# Antibody Fv variants against an ABM domain-containing protein

The target is an ABM domain-containing protein from Actinomycetota.

Target sequence: MAELQVIARHTIAEGKENETLALYPMLAEASRAEPGNVAFEVYQQVGDPRRVMIYERYASRDAFDAHRETPHFKELVLGQIVPRLADRVVESFDVAD

Starting Fv, with heavy (HC) and light (LC) chains each numbered sequentially: VH: QVQLVQSGAEVKKPGASVKVSCKAFGYRSTDLFIHWVRQAPGQGLEWVGWIELESGKTNYAQKFQGRVTMTRDTSISTAYMELSRLRSDDTAVYYCARSFDDYGRLGIWGQGTMVTVSS VL: DIQMTQSPSSVSASVGDRVTIACRASESLDLFLNWYQQRPGKAPQLLIYAEDNLKSGVPSRFSGSGSGTDFTLTINSLQPEDFATYYCQQGYSGPLTFGGGTKLEIK

Every structure and binding outcome here comes from prediction, and none has been measured.

## Round 1: LC F32M/D52G

The predicted effect of LC F32M/D52G on the starting Fv, the first parent, is negative. In the parent, LC Phe32 rests against target Pro83, while LC Asp52 only grazes target Lys16. The variant cannot be placed reliably, so its contacts are unknown, but losing an aromatic ring against proline is a plausible cost.

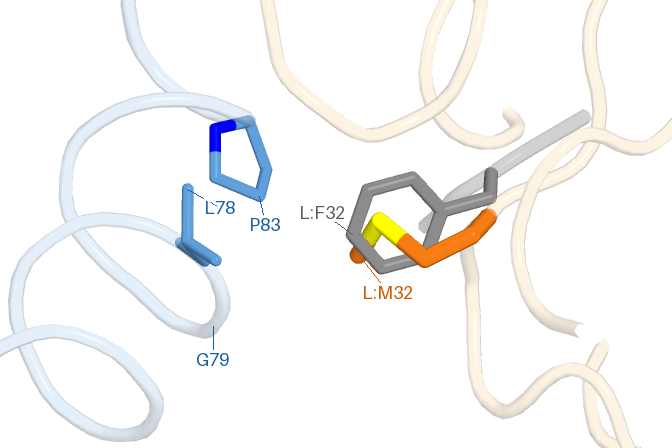
LC F32M beside target Leu78, Gly79 and Pro83, with the old side chain gray, the new one orange and target residues blue. Dashes in these pictures mark polar contacts in a single prediction; the text goes by what most predictions agree on, which may be fewer bonds.

## Round 2: HC F100W and LC F32H

With HC F100W and LC F32H, the modelled interface improves, and this variant becomes the parent. HC Trp100, in CDR-H3, lies against target Val82, Asp87 and Arg88 as the phenylalanine did, and its larger ring may cover them better. LC His32, in CDR-L1, keeps target Pro83 and adds Gly79. LC Asn53 gains a hydrogen bond to the target Glu14 backbone, although HC Tyr103 and LC Leu31 lose their packing. Either swap could account for the gain.

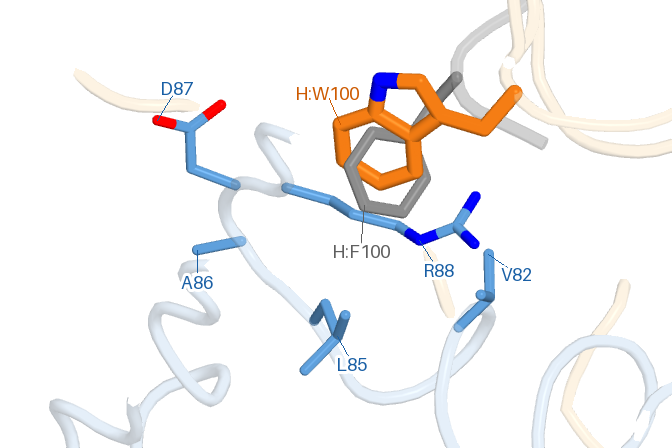
HC F100W with target Val82, Leu85, Ala86, Asp87 and Arg88, the old binder superposed on the new pose.

## Round 3: HC W100L and LC H32F

HC W100L with LC H32F is strongly disfavored by the calculation. HC Leu100 makes a backbone hydrogen bond to target Arg88 but loses the tryptophan's packing. LC Phe32 touches target Gly79 and Pro83 just as histidine does, so the missing ring at HC 100 is the likelier cause.

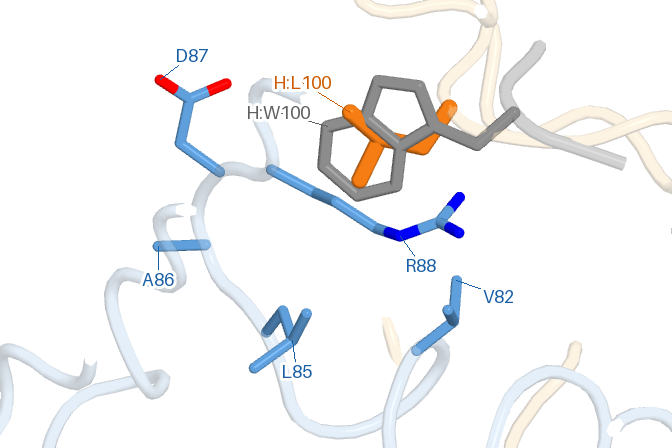
HC W100L among target Val82, Leu85, Ala86, Asp87 and Arg88.

## Round 4: HC R105L and LC N53Q

After HC R105L and LC N53Q, the modelled interaction gets much weaker. In the parent, HC Arg105 of CDR-H3 hydrogen-bonds to the target Leu85 backbone, and LC Asn53 of CDR-L2 bonds to target Lys16 and the Glu14 backbone. A leucine side chain cannot donate a hydrogen bond, and glutamine may overreach, but there is no dependable pose in which to check either idea.

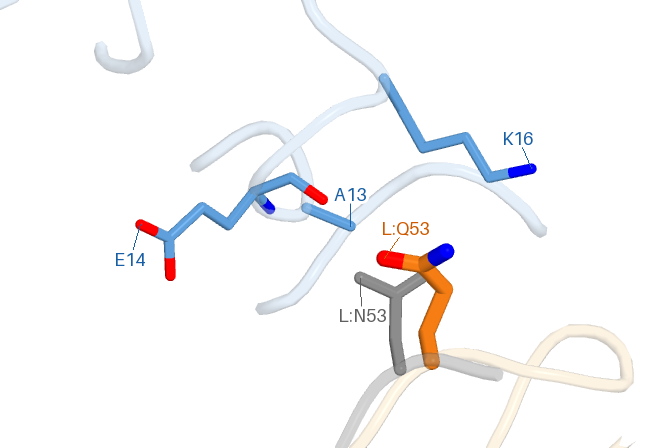
LC N53Q near target Ala13, Glu14 and Lys16.

## Round 5: HC T30H and LC N53E

Pairing HC T30H with LC N53E has a negative predicted effect. HC His30, in CDR-H1, keeps the main-chain hydrogen bond with target Val90 and adds packing against Phe64 and Val90. LC Glu53 trades the asparagine's hydrogen bonds for a salt bridge to target Lys16 and contact with Ala13, while HC Arg28 leaves target Val89. The added contacts apparently fail to repay the losses.

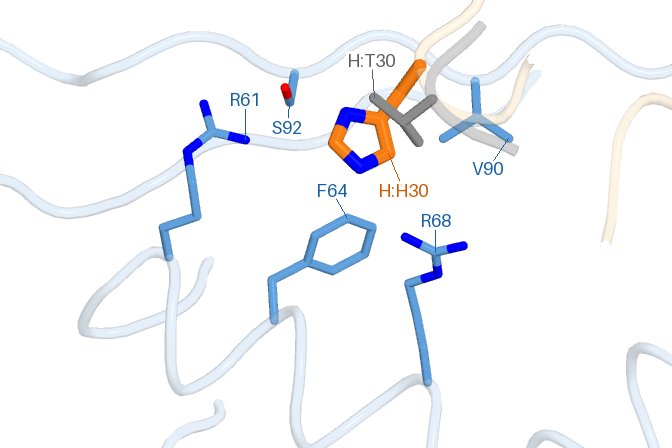
HC T30H with target Arg61, Phe64, Arg68, Val90 and Ser92.

## Round 6: HC R28E and LC Y49L

With HC R28E and LC Y49L, the modelled interface deteriorates sharply. The parent sets HC Arg28 against target Val89, and the framework residue LC Tyr49 against target Ala13 and Ala86. The variant's placement is uncertain. Glutamate may be repelled by nearby target Glu91, and leucine may not span the surface the ring covers.

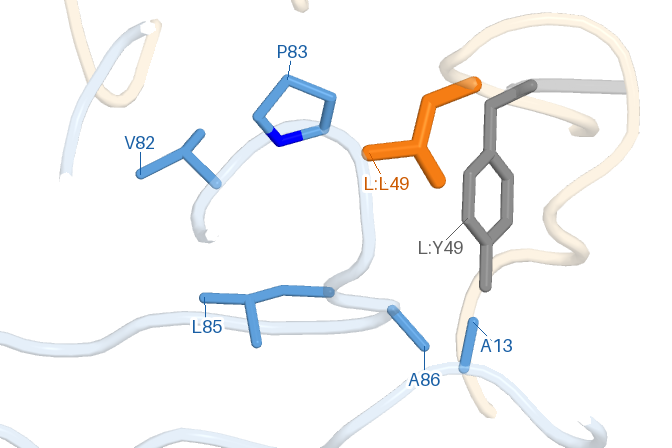
LC Y49L beside target Ala13, Val82, Pro83, Leu85 and Ala86.

## Round 7: HC R105P and LC N53T

HC R105P plus LC N53T has a strongly negative predicted effect. No trustworthy pose emerges. Proline cannot replace the arginine's hydrogen bond to target Leu85 and may distort CDR-H3, while threonine may fall short of target Glu14 and Lys16.

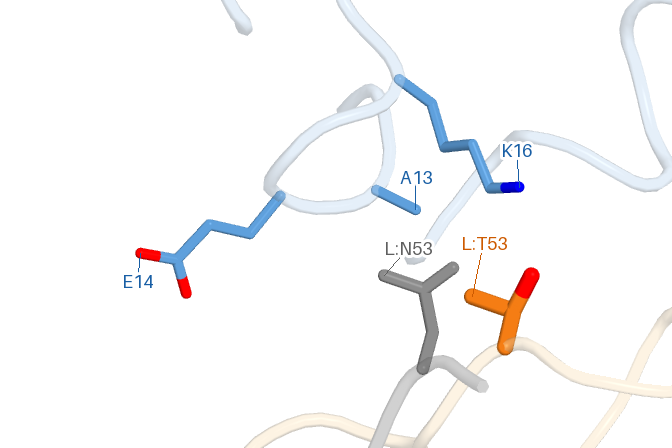
LC N53T near target Ala13, Glu14 and Lys16.

## Round 8: HC R105Y and LC N53T

When HC R105Y accompanies LC N53T, the modelled interaction gets far weaker than the parent's. HC Tyr105 still bonds to the target Leu85 backbone, but it carries no charge. LC Thr53 only brushes target Ala13, Glu14 and Lys16. LC Tyr49 also loses target Ala86, and HC Arg28 loses target Val89, so the cost may be spread over several sites.

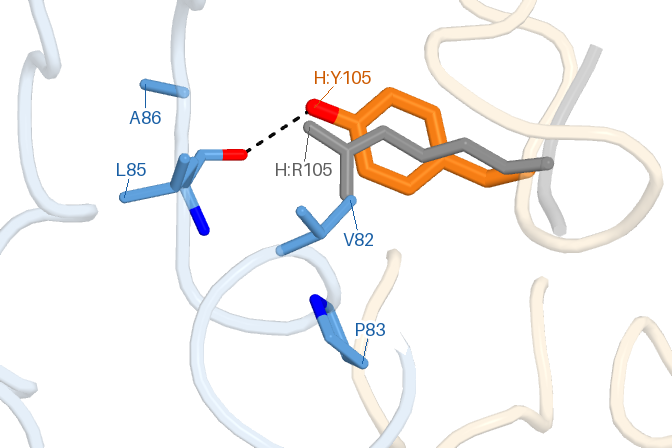
HC R105Y with target Val82, Pro83, Leu85 and Ala86.

## Round 9: HC D31R and LC Y49F

HC D31R with LC Y49F is disfavored by the calculation. HC Asp31 forms a salt bridge with target Arg68, whereas arginine brings positive charge close to target Arg68 and Arg88, which probably repel it. HC Glu52 loses its own bridge to target Arg68. LC Phe49 keeps target Ala13 and Ala86 and adds Leu85, but LC Asn53 loses its hydrogen bonds, so either swap may contribute.

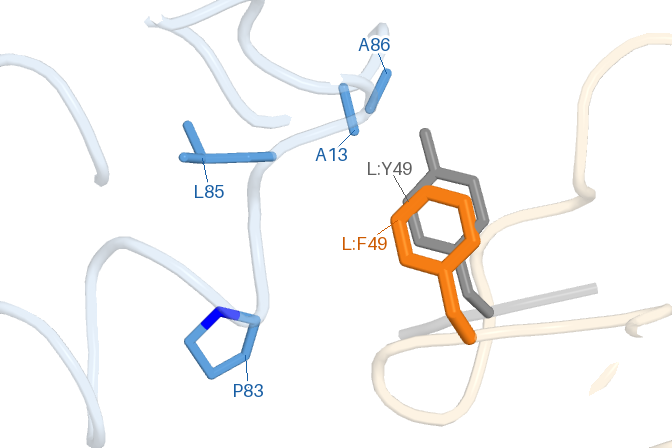
LC Y49F beside target Ala13, Pro83, Leu85 and Ala86.

## Round 10: HC R105K and LC A50V

Under HC R105K and LC A50V, the modelled interface deteriorates greatly. HC Lys105 keeps the charge and bonds to the backbone of target Val82 as well as Leu85. LC Val50 presses on target Pro83, which alanine hardly reaches. Other contacts shift both ways, including loss of the bond from LC Asn53 to target Glu14, but they do not explain so large a drop.

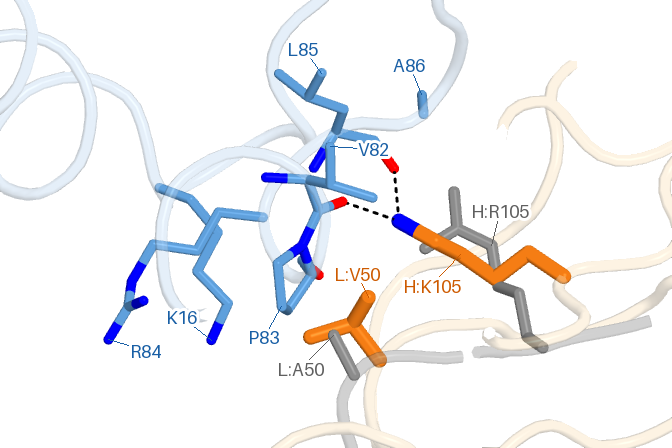
HC R105K and LC A50V with target Lys16 and Val82 through Ala86.

## Round 11: HC R105H and LC A50L

For HC R105H with LC A50L, the predicted effect is strongly negative. The complex is too uncertain to show new contacts. Histidine, shorter than arginine and mostly neutral, may miss the target Leu85 backbone, and LC Leu50 may crowd target Lys16 and Pro83.

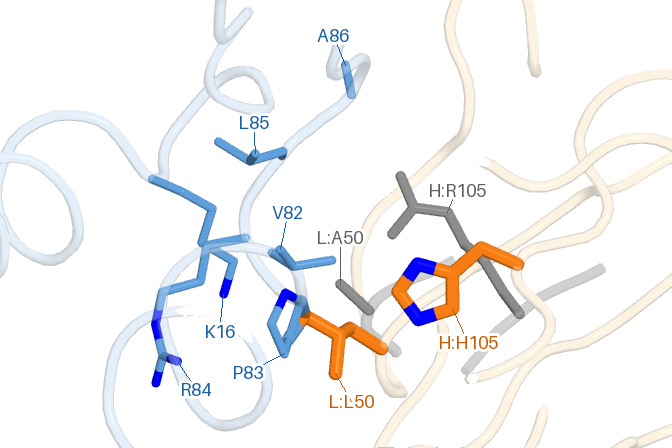
HC R105H and LC A50L with target Lys16 and Val82 through Ala86.

## Round 12: HC D101V and LC D52E

With HC D101V and LC D52E, the modelled interaction gets stronger, and both swaps enter the parent. HC Asp101 lies against target Leu78; valine reaches Val82 too and probably suits these nonpolar neighbors better. LC Glu52 preserves the aspartate's salt bridge to target Lys16. LC Leu31 and Ala50 settle against target Pro83, while LC Asn53 gives up its hydrogen bonds, which therefore seem dispensable. The shares of the two swaps cannot be separated.

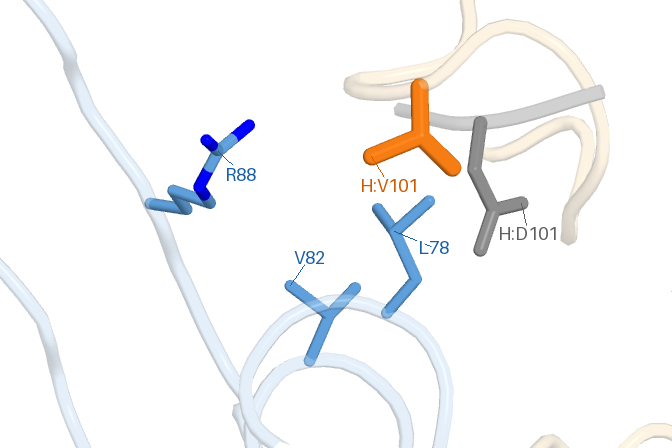
HC D101V near target Leu78, Val82 and Arg88.

## Round 13: HC R28V/R105L

HC R28V/R105L is heavily disfavored by the calculation. In the new parent, HC Arg28 forms a salt bridge with target Glu91 despite lying near target Arg9, and HC Arg105 bonds to the backbone of target Val82 and Leu85. The variant has no reliable placement, but neither nonpolar side chain could supply those polar links.

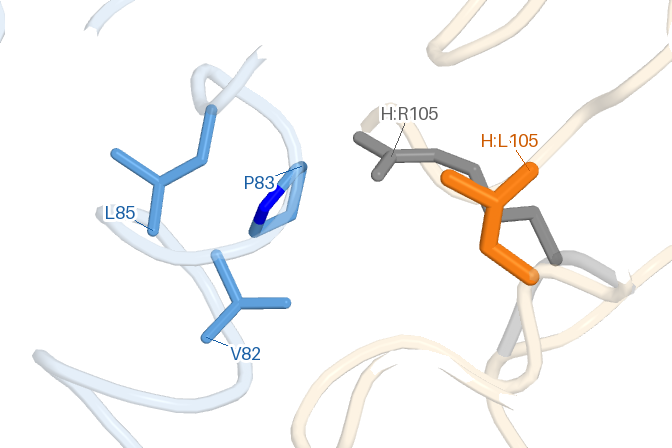
HC R105L with target Val82, Pro83 and Leu85, the variant superposed on the parent's pose.

## Round 14: HC E52R/D102E

The predicted effect of HC E52R/D102E is positive, and the pair is carried forward. HC Arg52, in CDR-H2, replaces a salt bridge to target Arg68 with a like charge nearby, while HC Glu54 takes over the bridge. HC Asp31 loses its packing against target Val90, and neither acid at HC 102 touches the target consistently. The contacts do not clearly explain the gain.

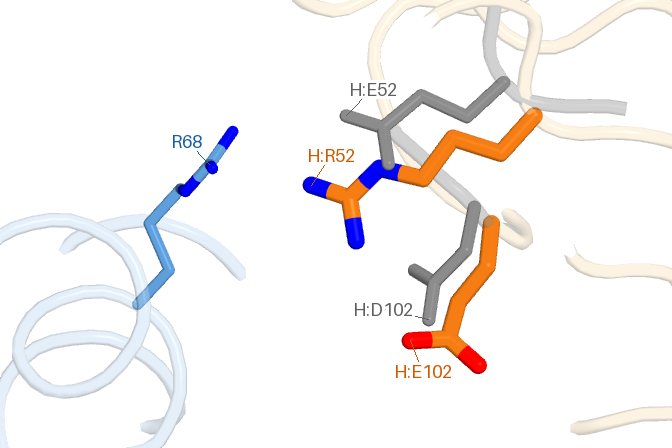
HC E52R/D102E with target Arg68.

## Round 15: HC R28Y/D31I

The modelled interface deteriorates with HC R28Y/D31I. HC Tyr28 merely skims target Val89 and Glu91, giving up the arginine's packing and salt bridge. HC Ile31 gains packing and a main-chain hydrogen bond at target Val90. HC Arg52 finds target Asp65, but HC Glu54 loses target Arg68. The lost salt bridges may outweigh the additions.

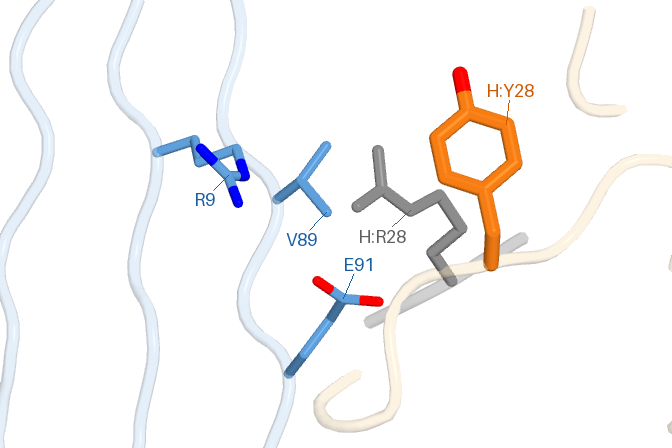
HC R28Y beside target Arg9, Val89 and Glu91.

## Round 16: HC R28K/R105N

HC R28K/R105N makes the modelled interaction much weaker. No pose is firm enough to interpret. HC Lys28 could in principle still pair with target Glu91, so suspicion falls more on HC Asn105, which is neutral and may be too short to reach target Val82 and Leu85.

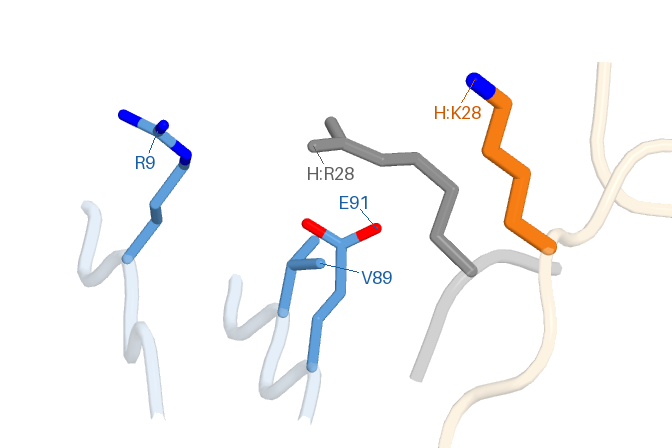
HC R28K with target Arg9, Val89 and Glu91, the variant superposed on the parent's pose.

## Round 17: HC R52N/E54D

HC R52N/E54D is disfavored by the calculation. HC Asn52 removes the like charge near target Arg68 but makes no lasting contact. HC Glu54 bridges target Arg61 and Arg68 in the parent, whereas the shorter aspartate holds only Arg61, suggesting that reach matters here.

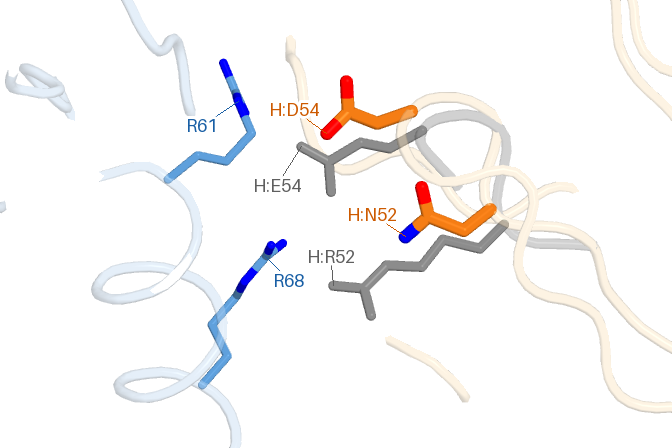
HC R52N/E54D with target Arg61 and Arg68.

## HC E52R/F100W/D101V/D102E with LC F32H/D52E

The best design overall is the round 14 variant, which also carries the swaps of rounds 2 and 12. The calculation strongly favors it over the starting Fv, and its interface is predicted with confidence.

Final sequence: VH: QVQLVQSGAEVKKPGASVKVSCKAFGYRSTDLFIHWVRQAPGQGLEWVGWIRLESGKTNYAQKFQGRVTMTRDTSISTAYMELSRLRSDDTAVYYCARSWVEYGRLGIWGQGTMVTVSS VL: DIQMTQSPSSVSASVGDRVTIACRASESLDLHLNWYQQRPGKAPQLLIYAEENLKSGVPSRFSGSGSGTDFTLTINSLQPEDFATYYCQQGYSGPLTFGGGTKLEIK

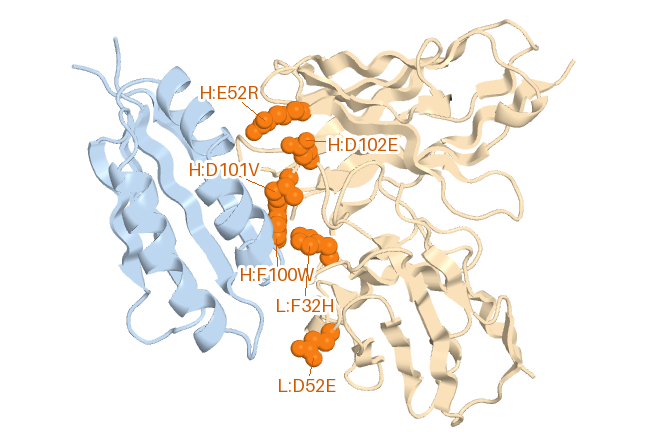
The whole final complex, with the target pale blue, the binder pale orange and side chains that differ from the start as orange spheres.

## What the predictions favor

Because the swaps come in pairs, preferences at single positions are inferences. Along target Leu78 to Arg88, the predictions favor a large aromatic at HC 100, a small nonpolar residue at HC 101 and arginine at HC 105 to hydrogen-bond with the target backbone. Every variant lacking that arginine fares far worse, even with lysine. LC Leu31, His32 and a small Ala50 surround target Pro83, while an aromatic at LC 49 covers target Ala13 and Ala86.

Elsewhere, HC Ser29 and Thr30 hold the target Val90 backbone, and long charged side chains are favored: HC Arg28 for target Glu91, HC Glu54 for target Arg61 and Arg68, and LC Glu52 for target Lys16.

The predictions argue against replacing HC Arg105 or Arg28, shrinking HC 100, shortening HC Glu54 or enlarging LC Ala50. Positive charge near target Arg68 depends on position: it appears in a disfavored variant at HC 31, but is tolerated at HC 52, where HC Glu54 supplies the salt bridge.